The target is a bacterial phosphoesterase, possibly a single domain of it, and the binder is a 76-residue helical minibinder.

Target sequence: MSKWIIVSDNHTESGVLYQIYEMHPDADVYLHLGDSEFAYDDTELSLFNRVKGNCDFYPEFENEAVAKYNDVKAFYTHGHLYQVNRTRDLLAEKGLELGCLFAFYGHTHVAKYEYINGVHVINPGSISQSRSSMEETYAEVIIDDQTLHGTINFKNRHHETISHTTF

Starting binder: MIERVRADPEGRVLYDRLEAAAAQLRATRDGQLAAADNETMIRTRKQLHRLLGPERFRQFFYEFKDRQARIRRALQ

A model of the two together, with the target as the first chain:
């Protein structure tokens, strides 16, 4: 079993990333999907592997990356370069091309799960400013690394699971 | 809490590793090299968290954060 913690779109809010880390010190992978608006070397942001959002301007941020733990690969990007407001098909296609089980994106501030062409496409929502009827969230993904089945838990700012999906 | 960590032999190794990675992150402008340094920081912090437990790690984390902020100001 592996645990992945996925957070996005905290838009200058400090402290929230540390609180997530503190609640999940046993996670195997920590990803930030962009729009922290922090410096790349910010101490709190450095708790996570991170990519560049549309509100991040430091050149050290990469636009996209692949995370791997055991034999599980995930593509992650902020999404603003992948038309995620209109479709997730381009994102899923990139994930499939790279042999990834997951494609993580942010940008929309809407927590969402979609299964597209064999790729689990997941937006953790915004931890600071939700744009949907769900409150502010991040995602906990728990994966059986042998069966590749798992659970996606959307957690609020009190670290309570408010929605979940199995796959 | 930093000085307490540095006084412990295991803590000293972990602290020196963390400080070196932080310094490299401040100096680099290459995103792929920065990613490698960040992986080192993540692993080292997990080891420190196990060594210190949650309360002492929280204190260490904020002391380290404040130290990094002071270093950045001094380099300006």
């Amino acid at each position: 079993m592996s645990k992945w913690i996925i957070v996005s779109d905290n838009h200058t809010e400090s402290g929230v990333l540390y609180q997530i880390y503190e609640m999940h010190p046993d996670a195997d992978v920590y990803l930030h999907l962009g729009d922290s608006e922090f410096a790349y070397d910010d101490t709190e942001l450095s708790l996570f592997n991170r990519v560049k959002g549309n509100c991040d301007f430091y050149p050290e941020f990469e636009n996209e990356a692949v995370a791997k733990y055991n034999d599980v690969k995930a593509f992650y990007t902020h999404g603003h370069l992948y038309q995620v407001n209109r479709t997730r098909d381009l994102l899923a296609e990139k994930g499939l091309e790279l042999g990834c089980l997951f494609a993580f994106y942010g940008h929309t501030h809407v927590a969402k799960y979609e299964y597209i062409n064999g790729v689990h496409v997941i937006n953790p929502g915004s931890i600071s400013q939700s744009r949907s009827s769900m409150e502010e969230t991040y995602a906990e993904v728990i994966i059986d690394d042998q069966t590749l089945h798992g659970t996606i838990n959307f957690k609020n700012r009190h670290h309570e699971t408010i929605s979940h999906t199995t796959f | 809490m930093i000085e307490r960590v540095r006084a412990d032999p295991e803590g000293r190794v972990l602290y020196d590793r963390l400080e070196a990675a932080a310094a490299q992150l401040r100096a680099t402008r290459d995103g792929q090299l920065a990613a490698a340094d960040n992986e080192t920081m993540i692993r080292t912090r997990k080891q420190l968290h196990r060594l210190l437990g949650p309360e002492r790690f929280r204190q260490f984390f904020y002391e380290f954060k404040d130290r990094q902020a002071r270093i950045r100001r001094a380099l300006q």

The site combines helical target residues, including Tyr18, Tyr21, Glu22, Ser46 and Leu47, with loops carrying Ala27, Tyr40, Asp41 and Arg50. The binder meets it mainly through helices 3 and 4. All structures and changes in binding here come from computation, not measurement.

## Variant 1

Leu25Tyr + Thr28His + Gln32His gives a predicted loss against the starting binder, which remains the working design. On helix 2, Tyr25 keeps leucine's contact with target Tyr40 and reaches Asp41. The histidines give up faint contacts with target Glu60 and Glu62, and binder Asn38 loses packing. No single mutation can be blamed.

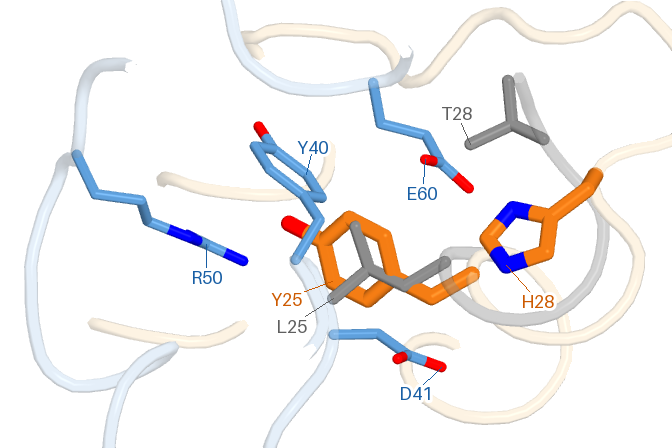
Leu25Tyr and Thr28His near target Tyr40, Asp41 and Glu60, with old side chains gray, new ones orange and target residues blue. Throughout, dashed lines are the polar contacts of just the one model drawn; the description keeps to bonds found in a majority of the models.

## Variant 2

With Lys46Ile, the modelled interaction gets much weaker. Lys46, on helix 3, hydrogen-bonds to the backbone of target Ala27, whereas isoleucine has no side-chain donor and finds no lasting partner. Binder Asn38 also loses contacts, so the lysine may help seat the whole helix.

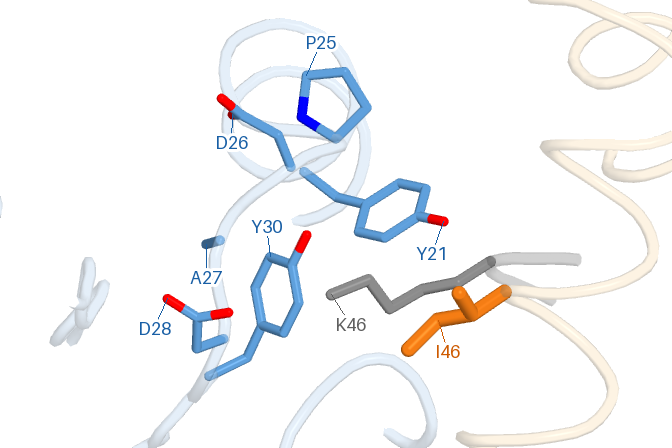
Lys46Ile beside target Pro25, Ala27 and Asp28.

## Variant 3

Leu25Gln is superior by the score and enters the working design. Glutamine lies against target Tyr40 and Asp41, where leucine met only Tyr40. Tyrosine also reached both, so the benefit may come from having a slim, polar amide beside this acidic loop.

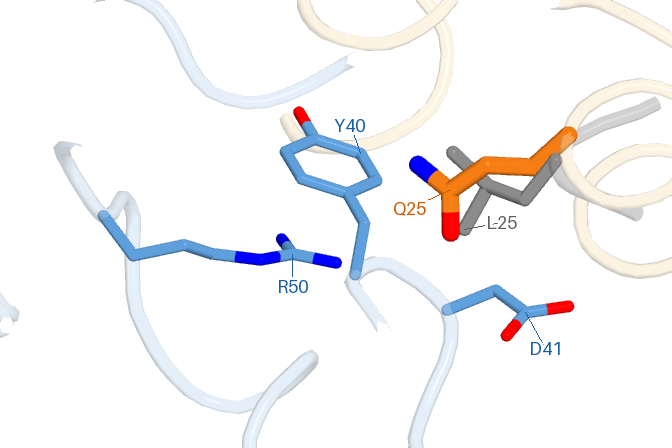
Leu25Gln with target Tyr40, Asp41 and Arg50.

## Variant 4

Gln25Met + Gln32Asp + Arg58Glu brings a large predicted loss. Met25 preserves glutamine's packing, and Asp32 drops a marginal contact with target Glu62. On helix 4, Glu58 still touches target Tyr18 but forfeits the salt bridge to Glu22. Placing acid against acid is a plausible cause, though it is not isolated.

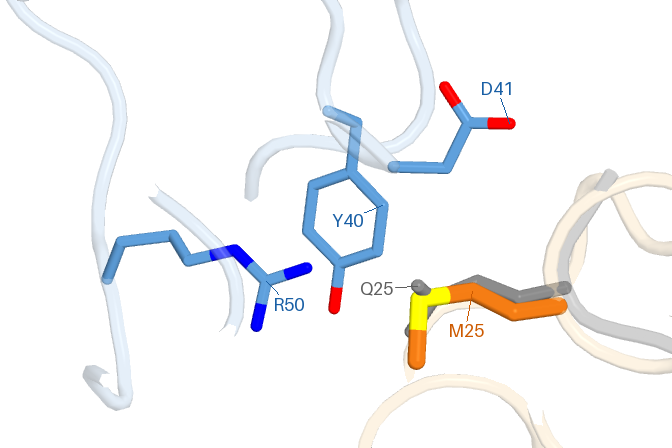
Gln25Met beside target Tyr40, Asp41 and Arg50.

## Variant 5

Asp37Ala + Arg45Phe + Gln59Val yields a predicted gain, and all three are carried forward. On helix 3, Phe45 gives up arginine's hydrogen bonds to target Ser46 but stays against Leu47, a natural hydrophobic partner. Binder Gln25 and Asn38 now bond to that serine. Positions 37 and 59 make no lasting contact before or after, yet may share the credit.

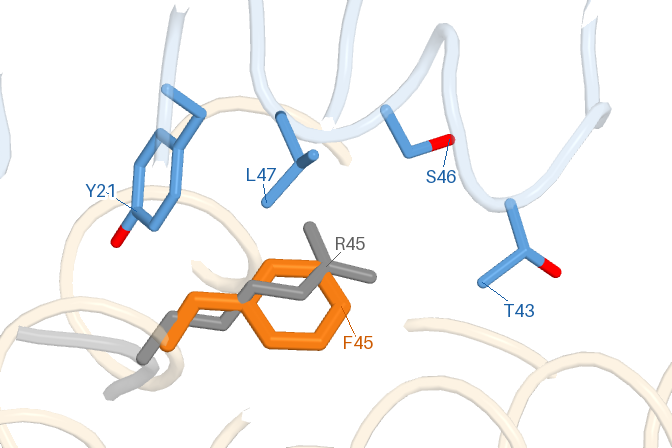
Arg45Phe among target Tyr21, Thr43, Ser46 and Leu47.

## Variant 6

Asn38Gln is inferior by the score. From helix 3, asparagine hydrogen-bonds to target Ser46, Arg50 and the Phe48 backbone. Glutamine keeps the Arg50 bond but trades the others for target Tyr40, suggesting that the longer side chain overshoots this polar niche.

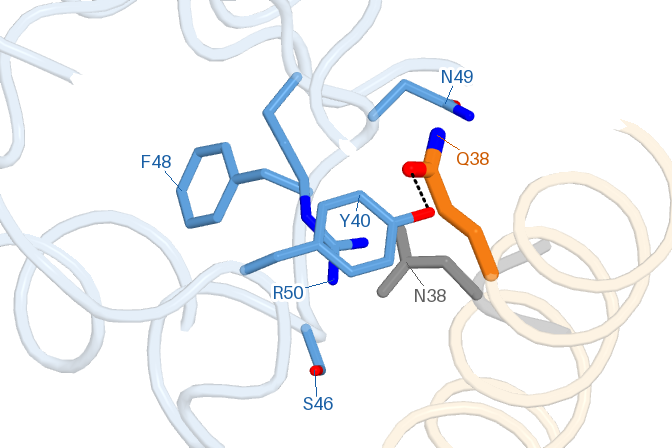
Asn38Gln with target Tyr40, Ser46, Phe48 and Arg50.

## Variant 7

Thr40Val leaves predicted binding about level and is not kept. Neither side chain at this helix 3 position steadily engages the target, which probably explains the indifference.

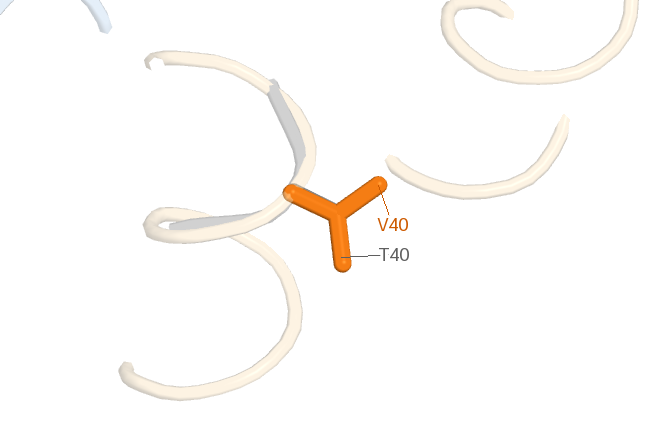
Thr40Val, with no target residue near enough to draw.

## Variant 8

Arg58Lys ties by the score, so arginine stays. Lysine reproduces both the packing against target Tyr18 and the salt bridge to Glu22. Positive charge seems to matter more than which residue supplies it.

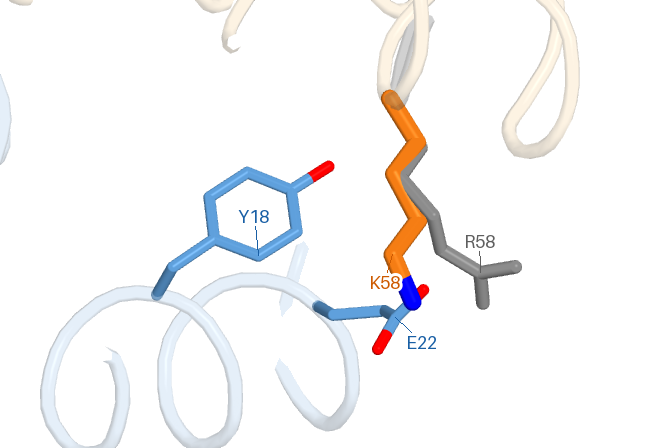
Arg58Lys facing target Tyr18 and Glu22.

## Variant 9

Phe57Ile weakens the modelled interaction. The helix 4 phenylalanine rests against target Tyr18 and Tyr21, while isoleucine only grazes Tyr18. A shorter, branched side chain apparently cannot span these rings.

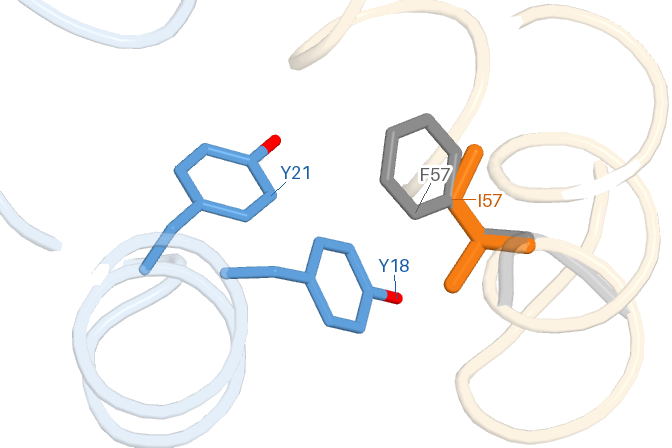
Phe57Ile beside target Tyr18 and Tyr21.

## Variant 10

Ile42Asn produces no clear predicted change and is set aside. On helix 3, isoleucine contacts target Leu47, Phe48 and Asn49. Asparagine holds on to Leu47 and hydrogen-bonds to Asn49, perhaps offsetting the lost packing.

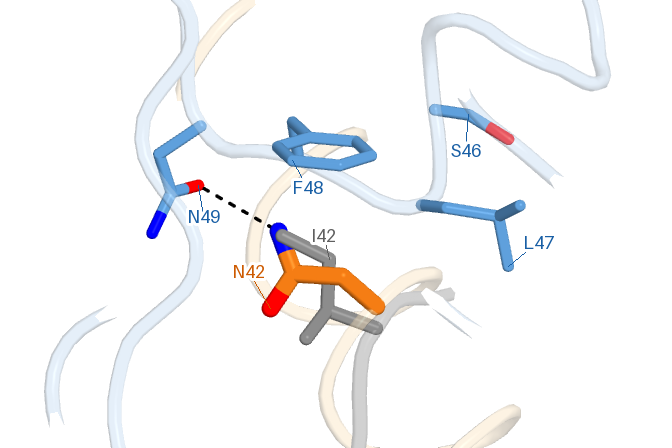
Ile42Asn with target Leu47, Phe48 and Asn49.

## Variant 11

Tyr62Thr is roughly neutral by the score, and the working design stands. Threonine loses the contact with target Tyr18, so this helix 4 position appears to contribute little.

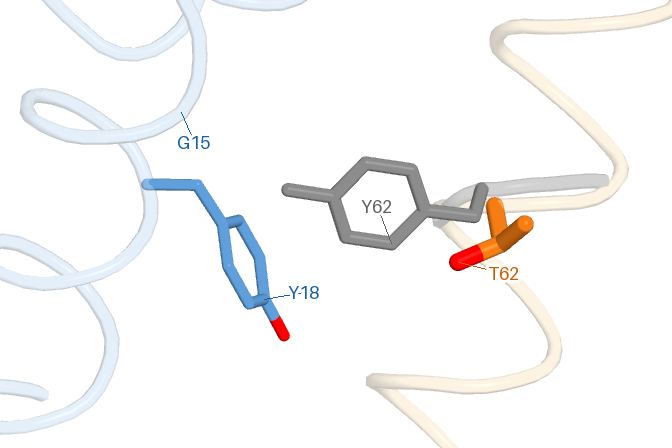
Tyr62Thr near target Gly15 and Tyr18.

## Variant 12

Ala34Val + Phe61Trp + Tyr62Leu leaves the modelled interaction much as it was and is not adopted. Val34, on helix 3, adds target Glu60 to its Tyr40 contact. On helix 4, Trp61 retains target Tyr18, Glu44 and Leu47 but misses Thr43, while Leu62 parts from target Tyr18. Small gains and losses may cancel.

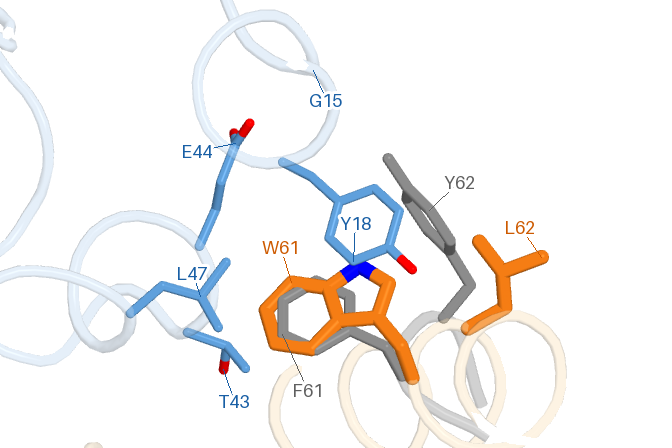
Phe61Trp and Tyr62Leu with target Tyr18, Thr43, Glu44 and Leu47.

## Variant 13

Glu39Lys brings neither a predicted gain nor a loss, and glutamate remains. Either residue merely brushes target Asn49 from helix 3, which may be why reversing the charge is tolerated.

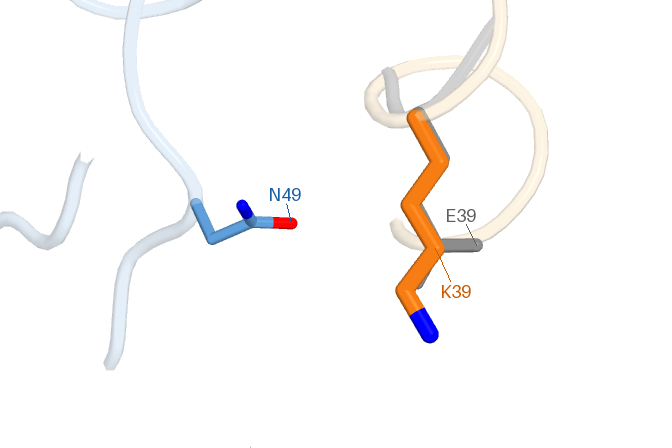
Glu39Lys near target Asn49.

## Variant 14

Phe61Leu is far inferior by the score. Leucine still reaches target Tyr18 and Leu47, but no longer Thr43 or Glu44. Since the tryptophan variant held level even without Thr43, the likely requirement is a broad aromatic surface to fill this space.

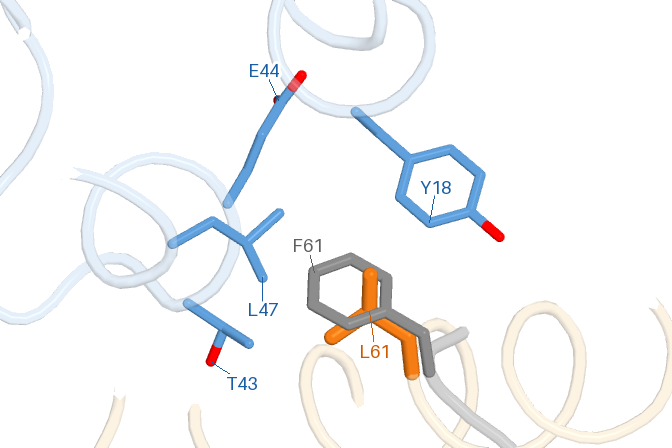
Phe61Leu among target Tyr18, Thr43, Glu44 and Leu47.

## Variant 15

Met41Tyr + Lys65Ser + Arg72Lys makes the modelled interaction far weaker. Tyr41 on helix 3 still meets target Ser46, and Ser65 on helix 4 still meets target Thr43. Further along, Lys72 swaps a bond to the backbone of target Asp41 for a salt bridge with its side chain. Binder Asn38 lets go of target Ser46, but the contacts do not readily explain so large a drop.

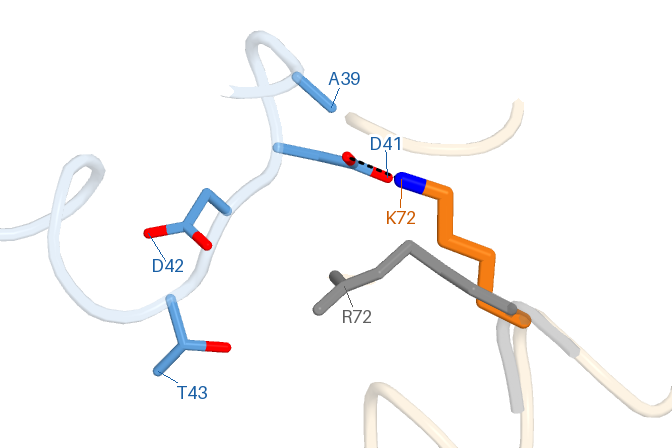
Arg72Lys near target Asp41, Asp42 and Thr43.

## Variant 16

For Ile42Phe + Arg58Tyr + Arg72Gln, the predicted loss is large. Phe42 leaves target Leu47, Phe48 and Asn49 for Tyr30. Tyr58 keeps target Tyr18 without the Glu22 salt bridge, and Gln72 scarcely reaches target Asp41, whose backbone arginine bonded. Any of these could contribute.

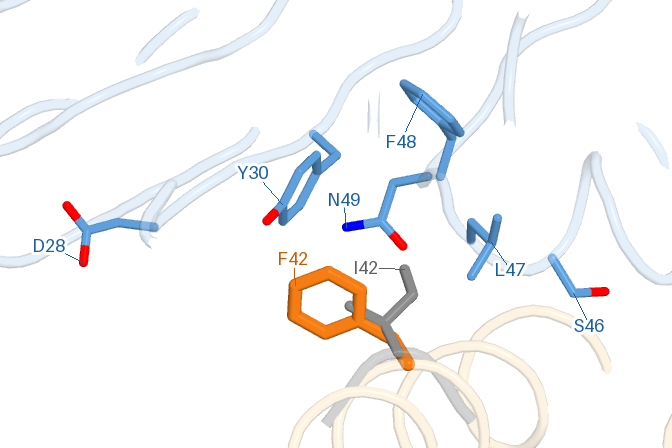
Ile42Phe with target Tyr30, Leu47, Phe48 and Asn49.

## Variant 17

Ala34Tyr comes out about even by the score and is not retained. Alanine touches only target Tyr40. Tyrosine adds packing with the target's Arg50 and Phe61, and hydrogen bonds to Arg50 and the Tyr40 backbone. Binder Gln25 and Asn38 lose contacts, however, possibly cancelling the benefit.

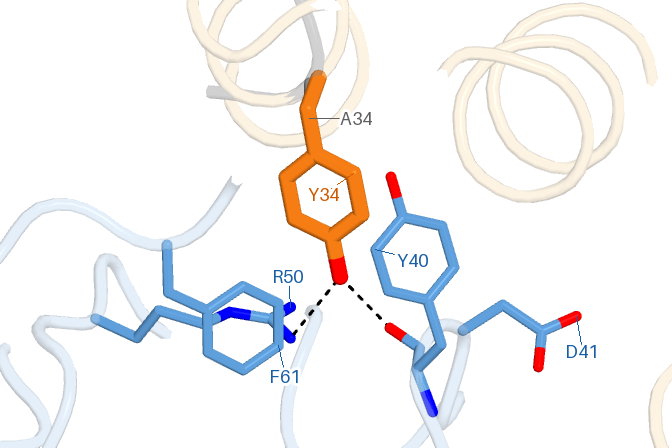
Ala34Tyr among target Tyr40, Asp41, Arg50 and Phe61.

## The final design

The best design is variant 5, carrying Leu25Gln + Asp37Ala + Arg45Phe + Gln59Val. It is far superior to the start by the score, and its interface is predicted with confidence.

Final binder: MIERVRADPEGRVLYDRLEAAAAQQRATRDGQLAAAANETMIRTFKQLHRLLGPERFRVFFYEFKDRQARIRRALQ

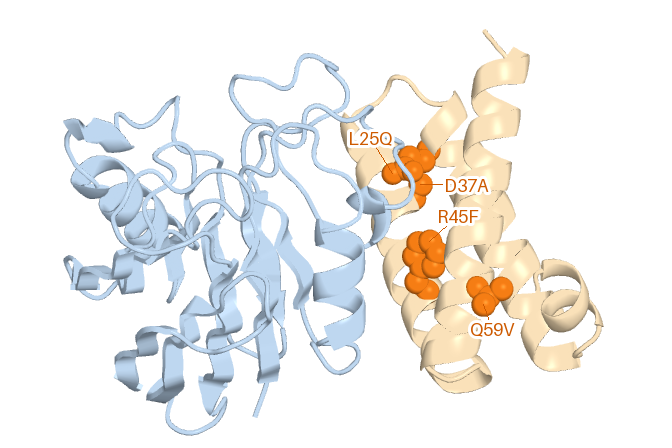
The final complex, with the target pale blue, the binder pale orange and side chains that differ from the start as orange spheres.

## What this target wants

On binder helix 4, the predictions favor aromatic rings at 57 and 61, around target Tyr18. They also favor arginine or lysine at 58, opposite target Glu22, although that charge is only ever removed alongside other mutations.

On helix 3, they favor a short amide at 38 for the niche around target Ser46, and lysine at 46 for the target Ala27 backbone. Phe45 against target Leu47 is supported only as a group with binder Ala37 and Val59. On helix 2, glutamine is preferred to leucine at 25, beside target Tyr40 and Asp41.

Binder positions 34, 39, 40 and 62 tolerate the substitutions tried, and 42 accepts asparagine. The predictions argue against smaller aliphatic residues at 57 or 61, a longer amide at 38 and isoleucine at 46. Less certainly, they discourage bulk at 42 and replacing Arg72. Extra contacts at one position need not bring a predicted gain when neighbouring residues lose theirs.